# Designing a nanobody against a PTS EIIB type-3 domain

The target is a PTS EIIB type-3 domain-containing protein from Bacillota: MIKILLCCGGGFSSSFVAERMKKEIQNLGMEDDVMIEFSPFSIAKNRFLEFDIVVCCPHLNIYVKQLVEKEDIPIPIYVLPPRMYGNMEIKEIYQDACDLIQMFQETHQNPVHFPHEDNVLRITRQCAYRHQ

The starting nanobody, numbered sequentially along its chain, is: EVQLAESGGGLVEPGGSLRLSCAASGRTISKFRVGWGRQAPGKQRELVATILTNGRAYYVDSVKGRFTISRDNAKNTVYLQMNSLKPEDTAVYYCNARRIAASGRIYDSWGQGTQVTVSS

Here is the predicted structure of the unmutated complex.
């Protein structure tokens, strides 16, 4: 199964989102395909090696850029498009994660992004990149 | 399937050195992310070092500067050089080889582990 570390800014709201996403995995029968755990971004680095990809909320964009400028990070970090963050289904995040993991294995560039998606503020899609 | 065999563990005094080896068989590991995890008694296993397919290495802060991971793809083997060992490094050390293929198939293999004990 793909191991996703979800990083968001807030404590209570982020815990609620993580629990909702875990329930969605169960409801879709995806327990063998994907798992997700939450961590505050400030301490997430200690756990990066346990995961295949870090998925970050949009407001962490500048902190992600600062991190990858200072350090080599061994797994892809993906900053979610703003419209995907509020309504993103685990199925859509899972598809993006799979594609970006392959891209990282080829390029070893971080943060990862899809073609022409360098500026998170300009991204308007609500679904996985492949599903457009 | 990949089988992994760790060796090189033992008893060493604080400040000493050990070199662990992870020999892979069944499949070449040149396309795998390879790492070393450790599990101390009563604790969860934690990865402490990894080496990517392009040869770049990453370490957690607690071992950075003391541990060096390397790979020899010709021998299908990965090494962990552990220097300046401390009592808190005492654990069973496991090798891990992980690859997510373009097909979506996941390869994830662990060895049986080798004991490292740092004690005066």
């Amino acid at each position: 199964m793909i191991k996703i570390l979800l990083c968001c800014g807030g404590g209570f709201s982020s815990s609620f989102v993580a629990e909702r996403m875990k329930k969605e995995i169960q409801n879709l029968g995806m327990e063998d395909d994907v798992m997700i755990e939450f961590s505050p971004f400030s301490i997430a680095k200690n756990r990066f090696l346990e995961f295949d990809i870090v998925v970050c909320c949009p407001h962490l964009n500048i902190y992600v850029k600062q991190l990858v400028e200072k350090e080599d990070i061994p797994i892809p970090i993906y900053v979610l498009p703003p419209r995907m963050y509020g309504n993103m289904e685990i199925k859509e995040i899972y598809q993006d994660a799979c594609d970006l993991i392959q891209m990282f294995q080829e390029t070893h560039q971080n943060p990862v992004h899809f073609p022409h998606e360098d500026n998170v503020l300009r991204i308007t899609r609500q679904c996985a990149y492949r599903h457009q | 399937e990949v089988q992994l065999a760790e060796s090189g563990g033992g008893l060493v005094e604080p400040g000493g050195s050990l070199r662990l080896s992870c020999a892979a068989s069944g499949r070449t590991i040149s396309k795998f992310r390879v790492g070393w995890g450790r599990q101390a008694p009563g604790k969860q296993r934690e990865l402490v070092a990894t080496i990517l397919t392009n040869g770049r290495a990453y370490y957690v802060d607690s071992v950075k500067g003391r541990f060096t991971i390397s790979r020899d793809n010709a021998k299908n083997t990965v090494y962990l050089q552990m220097n300046s060992l401390k009592p808190e490094d005492t654990a069973v050390y496991y090798c891990n080889a992980r690859r997510i293929a373009a097909s979506g198939r996941i390869y994830d293999s662990w060895g049986q582990g080798t004991q490292v004990t740092v004690s005066s």

All structures and binding outcomes here are computed predictions, untested by experiment.

Step 1. A102P+I106V edits the binder's CDR3, where A102 grazes target Q102 and I106 rests against target M1 and I2. The pair is predicted to improve binding and is carried forward. P102 now packs against target Q102, while V106 keeps both neighbours. Proline may stiffen the loop in a useful shape, though the two edits cannot be separated.

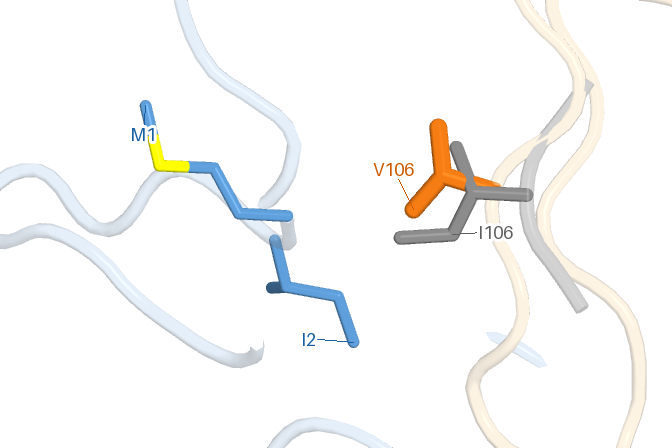
I106V beside target M1 and I2, with the old side chain gray, the new one orange and target residues blue. Dashes in these pictures mark polar contacts in a single prediction; the text counts only contacts that most of the models share.

Step 2. R99L+A101V+P102A+V106A stays in CDR3. R99 has no steady partner, the backbone of A101 and the ring of P102 meet target Q102, and V106 covers target M1 and I2. Predicted binding is essentially unchanged, so the set is dropped. L99 brushes target Q105, both contacts with target Q102 persist, and A106 reaches only target M1. Small gains and losses may cancel.

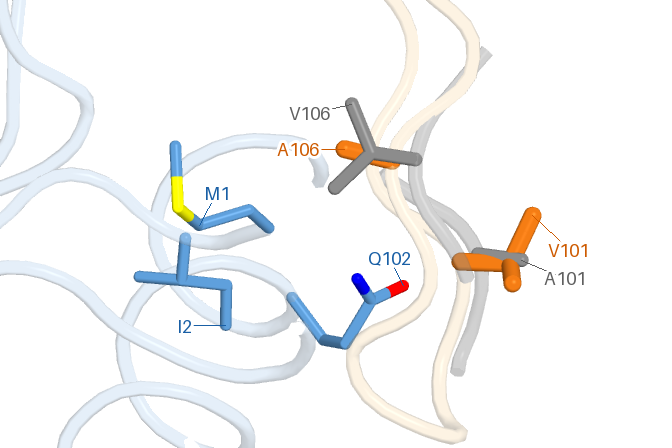
V106A and A101V with target M1, I2 and Q102.

Step 3. N54D+R56K moves to CDR2, where N54 lies against target H108 and R56, in the best design so far, only skims it. By the model, the variant is about as likely to bind, and it is not kept. D54 stays on target H108, and K56 forms a salt bridge with target D72. Solvent-exposed charge pairs often earn little, which may apply here.

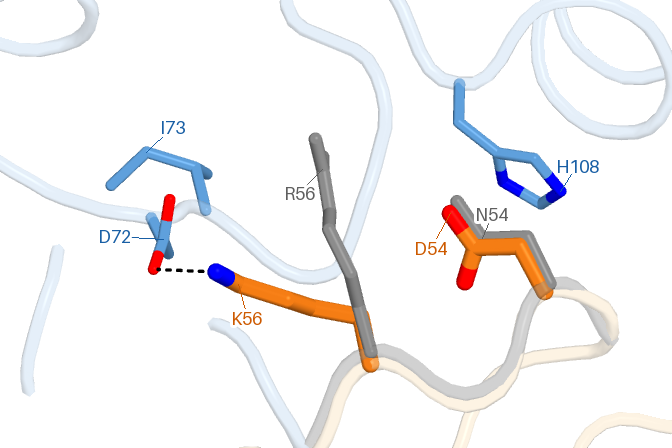
R56K and N54D with target D72, I73 and H108.

Step 4. F32Y+R56K+Y58F+A101L spans all three CDRs. F32 has no steady contact, R56 skims target H108, and A101 hydrogen-bonds through its backbone to target Q102. Y58 lies across target D72, I73 and P74, with a hydrogen bond to the I73 backbone. These edits are expected to enhance affinity, and all four join the best design so far. K56 pairs with target D72, F58 keeps the packing without the hydrogen bond, and positions 32 and 101 gain no contacts. The hydroxyl at 58 thus seems dispensable, but no single edit can take the credit.

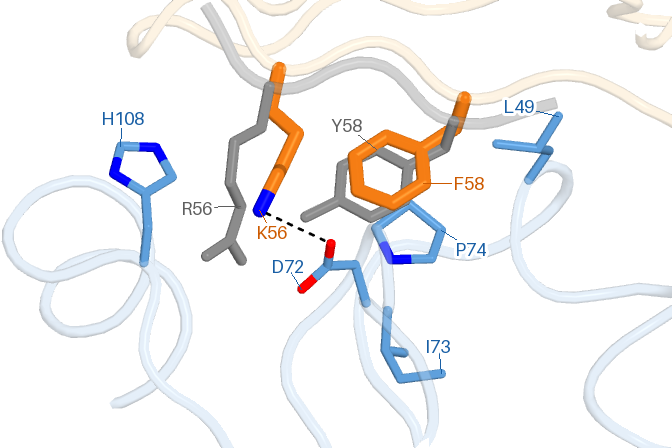
Y58F and R56K with target L49, D72, I73, P74 and H108.

Step 5. In L52Y+F58K+L101N+P102H, the binder's L52 starts against target P74, F104 and H108, F58 covers target D72 to P74, and L101 and P102 meet target Q102. The variant is far less likely to bind, by the model, and is discarded. No reliable pose emerges. Enlarging one hydrophobic contact while putting a charge in its neighbour plausibly disrupts the patch around target P74.

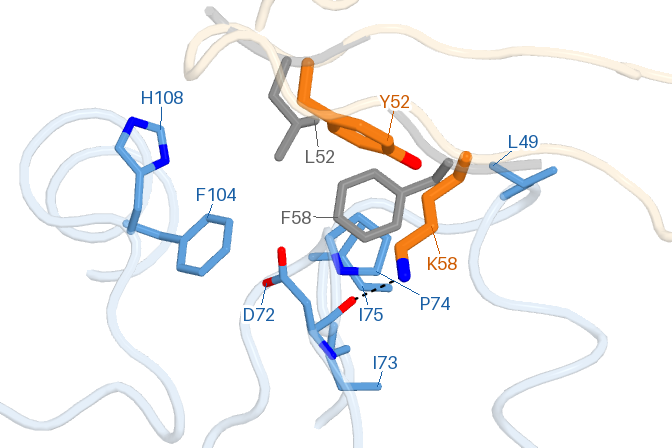
F58K and L52Y with target L49, D72 to I75, F104 and H108.

Step 6. L52G+R98G+L101I+P102N alters L52 and the two binder residues at target Q102, along with R98 in CDR3. That arginine forms a salt bridge with target D52 and a hydrogen bond to the target M1 backbone, close to positively charged target K3. A large drop in affinity is expected, and the edits are rejected. The binder cannot be placed with confidence, perhaps because glycines strip away two anchoring side chains.

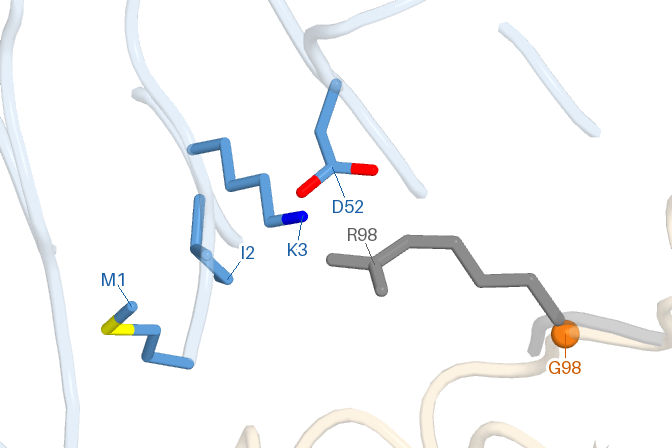
R98G laid onto the earlier design's pose, with target M1, I2, K3 and D52.

Step 7. F58K+V106A replaces the ring on target D72 to P74 and the valine on target M1 and I2. This is predicted to impair binding severely and is set aside. K58 hydrogen-bonds to the target D72 backbone but leaves I73, and A106 loses target I2. Since V106A was tolerated within step 2, the lysine is the likelier cause: a flexible, charged chain substitutes poorly for a flat ring.

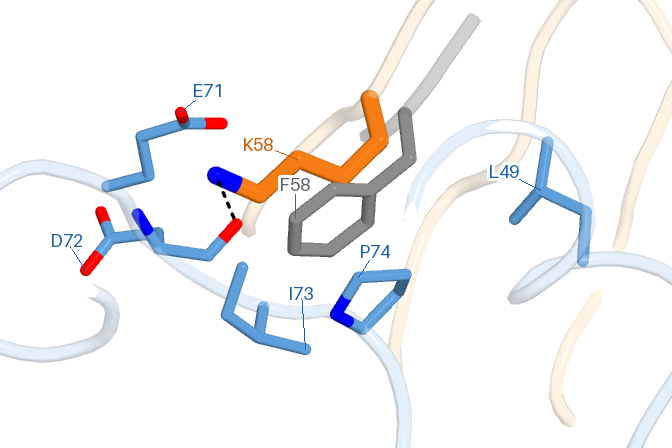
F58K with target L49 and E71 to P74.

Step 8. F58L+Y59F+I100V+L101Y changes that ring again, plus Y59, which grazes target L49, and two CDR3 residues. I100 sits against target I2, D52 and I101, and both it and L101 make backbone hydrogen bonds to target Q102. The model makes this variant less likely to bind, so it is dropped. L58 trades target D72 and I73 for F48 and L49, F59 loses contact, and binder L52 leaves target H108. V100 and Y101 keep the old partners, so rearrangement of CDR2 is a possible cause.

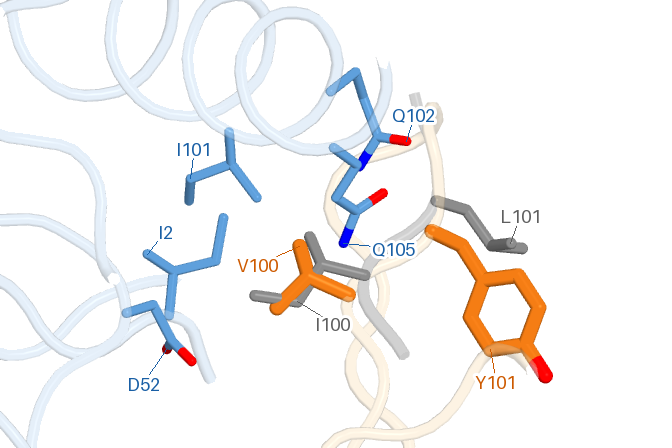
I100V and L101Y with target I2, D52, I101, Q102 and Q105.

Step 9. L52T+N54D+R98L+P102G involves L52 on target P74, F104 and H108, N54 on target H108, R98 on target M1 and D52, and P102 on target Q102. Affinity is expected to fall sharply, and nothing is kept. The pose is too uncertain to read contacts from. N54D was tolerated within step 3, so suspicion falls on the lost charge at 98, the smaller polar residue at 52, or a loosened loop.

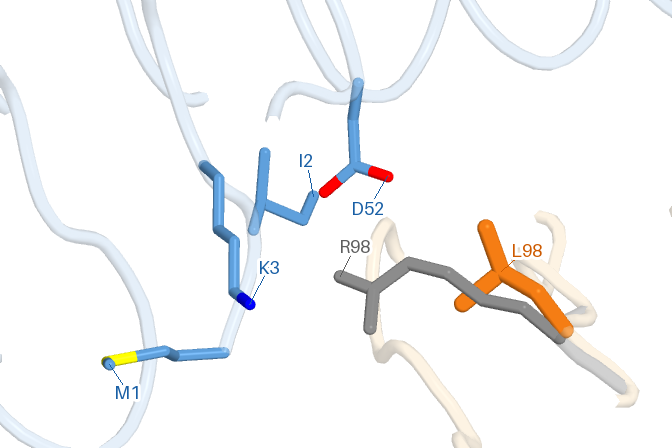
R98L laid onto the earlier design's pose, with target M1, I2, K3 and D52.

Step 10. N54D+F58L+I100L+G104Q revisits N54 on target H108, F58 on target D72 to P74, and I100 on target I2, D52 and I101. It also edits G104 in CDR3, which lightly touches target I2, Y94 and C98. Predicted binding holds level, and the best design so far stands. D54 hydrogen-bonds to target H108, L100 and Q104 reach target C98, and L58 again shifts toward target F48 and L49. The gains may be offset as K56 loses its salt bridge and P102 its packing.

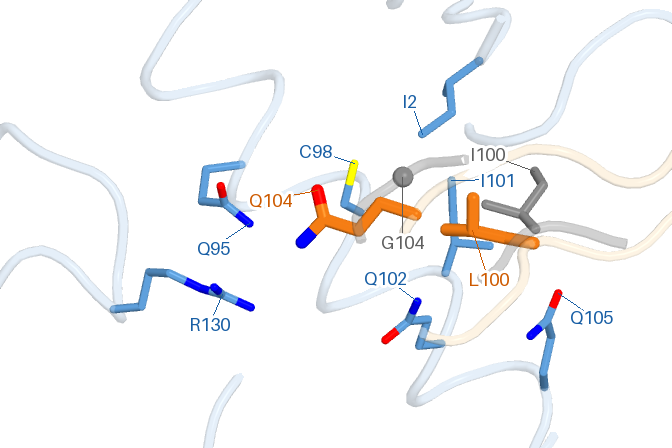
I100L and G104Q with target I2, Q95, C98, I101, Q102, Q105 and R130.

Step 11. L52I+L101M+P102L+S103P changes the leucine on target P74, F104 and H108, both residues at target Q102, and S103, which brushes target Y94. The set is predicted to impair binding and is not adopted. I52 retains only target H108, M101 and L102 scarcely reach target Q102, and P103 meets target C98. Moving the proline along by one place may reshape CDR3, adding to the thinner CDR2 packing.

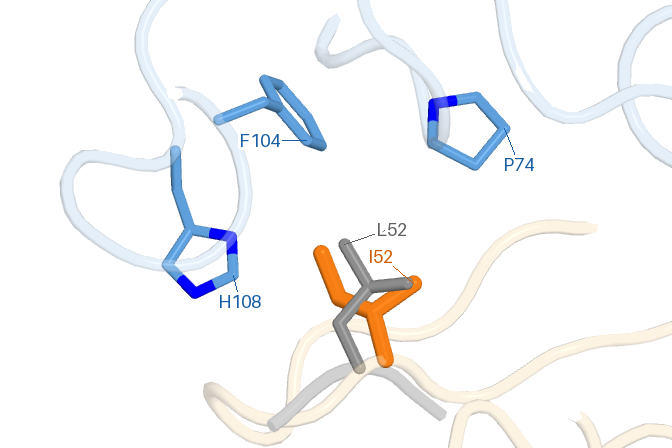
L52I with target P74, F104 and H108.

Step 12. L52V+N54Q+F58Q+V106G edits three CDR2 residues that together cover target D72 to P74, F104 and H108, plus the valine on target M1 and I2. Binding becomes much less likely, by the model, and the variant is rejected. V52 loses target H108, Q54 has no steady partner, and G106 only brushes target M1. Q58 shifts toward target F48 and L49 and hydrogen-bonds to the K45 backbone, which apparently cannot repay so much lost nonpolar surface.

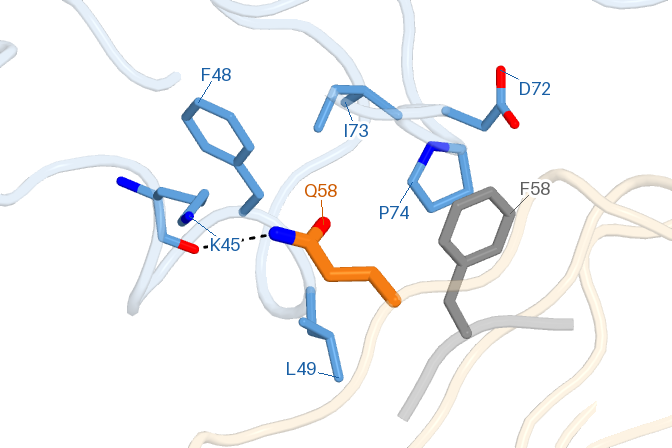
F58Q with target K45, F48, L49 and D72 to P74.

Step 13. R98K+I100H changes two residues that share target D52, with R98 also bonding to the target M1 backbone and I100 touching target I2 and I101. The pair is expected to reduce affinity and is dropped. K98 keeps the salt bridge but loses target M1. H100 hydrogen-bonds to target D52, yet both it and binder V106 leave target I2. Charge alone may not replace arginine's wider hydrogen bonding, and histidine may be too polar for this spot.

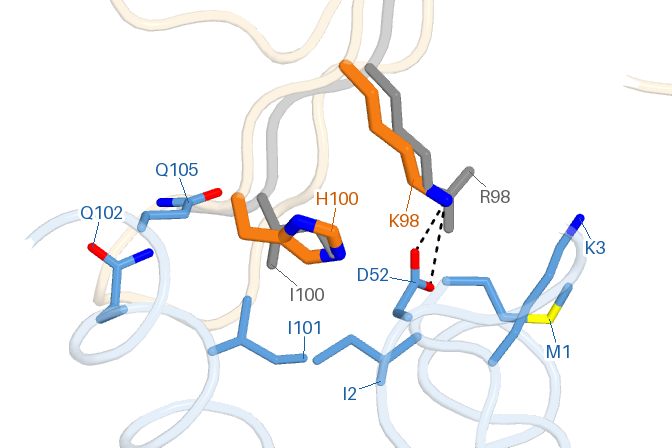
I100H and R98K with target M1, I2, K3, D52, I101, Q102 and Q105.

Step 14. L52K+R98Y+P102T+G104N replaces L52 on target P74, F104 and H108, R98 on target M1 and D52, P102 on target Q102, and G104 near target C98. The prediction is severely impaired binding, so the edits are discarded. No dependable complex forms. A charge enters a largely nonpolar patch while target D52 loses its partner, and either could be responsible.

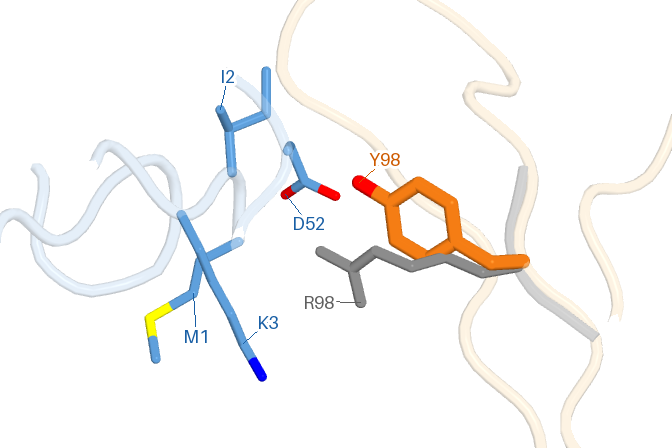
R98Y laid onto the earlier design's pose, with target M1, I2, K3 and D52.

Step 15. L52I+G104R swaps the leucine on target P74, F104 and H108 and the glycine near target I2, Y94 and C98. Expected affinity is about the same, and the pair is not kept. I52 holds target P74 and F104 but not H108. R104 lies along target Y94 and C98 and hydrogen-bonds to target Q95. Repulsion from nearby target R130, and V106 slipping off target I2, may cancel those gains.

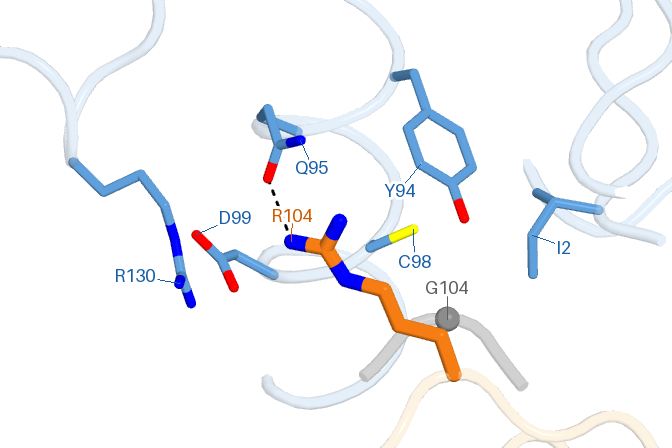
G104R with target I2, Y94, Q95, C98, D99 and R130.

Step 16. F58M+L101I changes the ring on target D72 to P74 and the residue whose backbone bonds to target Q102. These edits are predicted to impair binding greatly and are rejected. I101 preserves that bond, while M58 leaves target D72 and I73 for F48 and L49. Losing the ring is a plausible cause, but L58 shifted similarly in step 10 with no net cost, so contacts alone do not explain the drop.

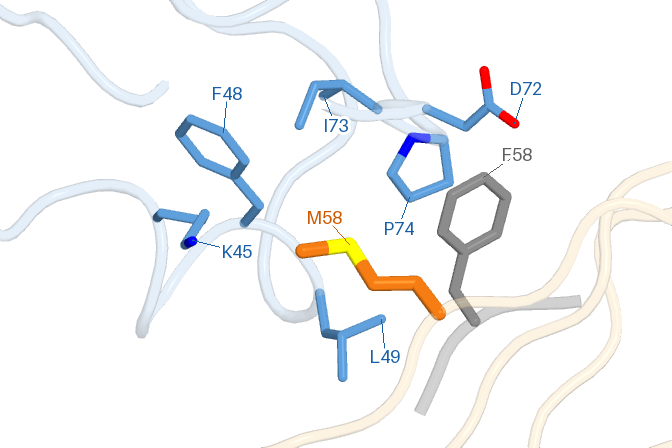
F58M with target K45, F48, L49 and D72 to P74.

Step 17. R33F+Y59F+L101E+P102I reaches into CDR1, where R33 hydrogen-bonds to the target F51 backbone. Y59 grazes target L49, and L101 and P102 meet target Q102. By the model, the result is less likely to bind, and it is set aside. F33 turns to target F104 and Q105, F59 loses contact, and E101 only skims target Q102, though I102 still packs there. The new aromatic contact may not make up for two lost hydrogen bonds.

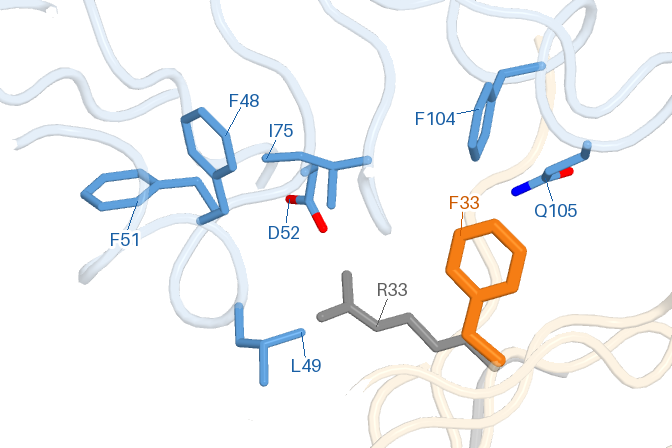
R33F with target F48, L49, F51, D52, I75, F104 and Q105.

Step 18. L52V+K56A+I100L+G104F alters L52 on target P74, F104 and H108, K56 paired with target D72, I100 on target I2, D52 and I101, and G104 near target C98. Reduced affinity is expected, so the set is dropped. V52 loses target F104 and A56 has no steady partner. L100 and F104 of the binder settle on target C98 and Q102, while P102 loses its packing. The extra CDR3 bulk probably fails to offset a sparser CDR2 interface.

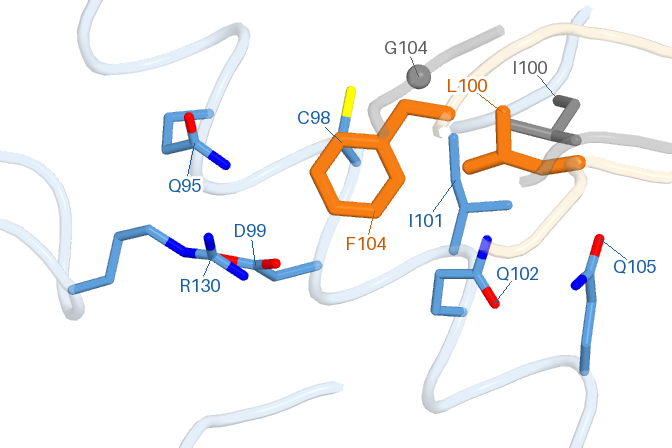
I100L and G104F with target Q95, C98, D99, I101, Q102, Q105 and R130.

The overall best design comes from step 4 and carries F32Y+R56K+Y58F+A101L+A102P+I106V. It has a confidently modelled interface and is predicted to bind far better than the start: EVQLAESGGGLVEPGGSLRLSCAASGRTISKYRVGWGRQAPGKQRELVATILTNGKAFYVDSVKGRFTISRDNAKNTVYLQMNSLKPEDTAVYYCNARRILPSGRVYDSWGQGTQVTVSS

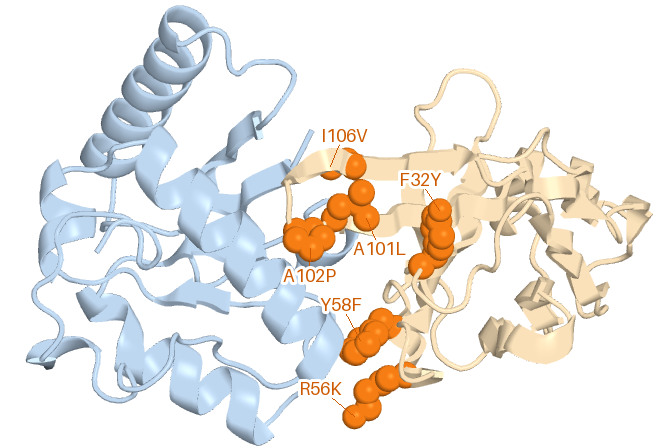
The whole final complex, with the target pale blue, the binder pale orange and side chains that differ from the start as orange spheres.

What the predictions favor for this target is nonpolar packing by CDR2 and CDR3, held by a few polar links. Because edits always came in groups, each preference is an inference. In CDR2, position 58 suits an aromatic ring across target D72 to P74, and position 52 suits leucine against target P74, F104 and H108. Leucine at 58 and isoleucine at 52 are tolerated only in some combinations. Lysine at 56 can pair with target D72, and position 54 accepts asparagine or aspartate beside target H108.

In CDR3, the predictions favor arginine at 98, linking target D52 and the M1 backbone, and a branched hydrophobic residue at 100 against target I2 and I101. They also favor preserving the backbone hydrogen bonds to target Q102, with proline at 102 and a modest nonpolar residue at 106 over target M1 and I2. In CDR1, R33 adds a bond to the target F51 backbone. The changes to avoid are replacing R98, putting lysine or glutamine at 58, and making position 52 small, polar or charged. Filling the space at binder position 104 adds contacts but brought no predicted gain in binding in any combination tried.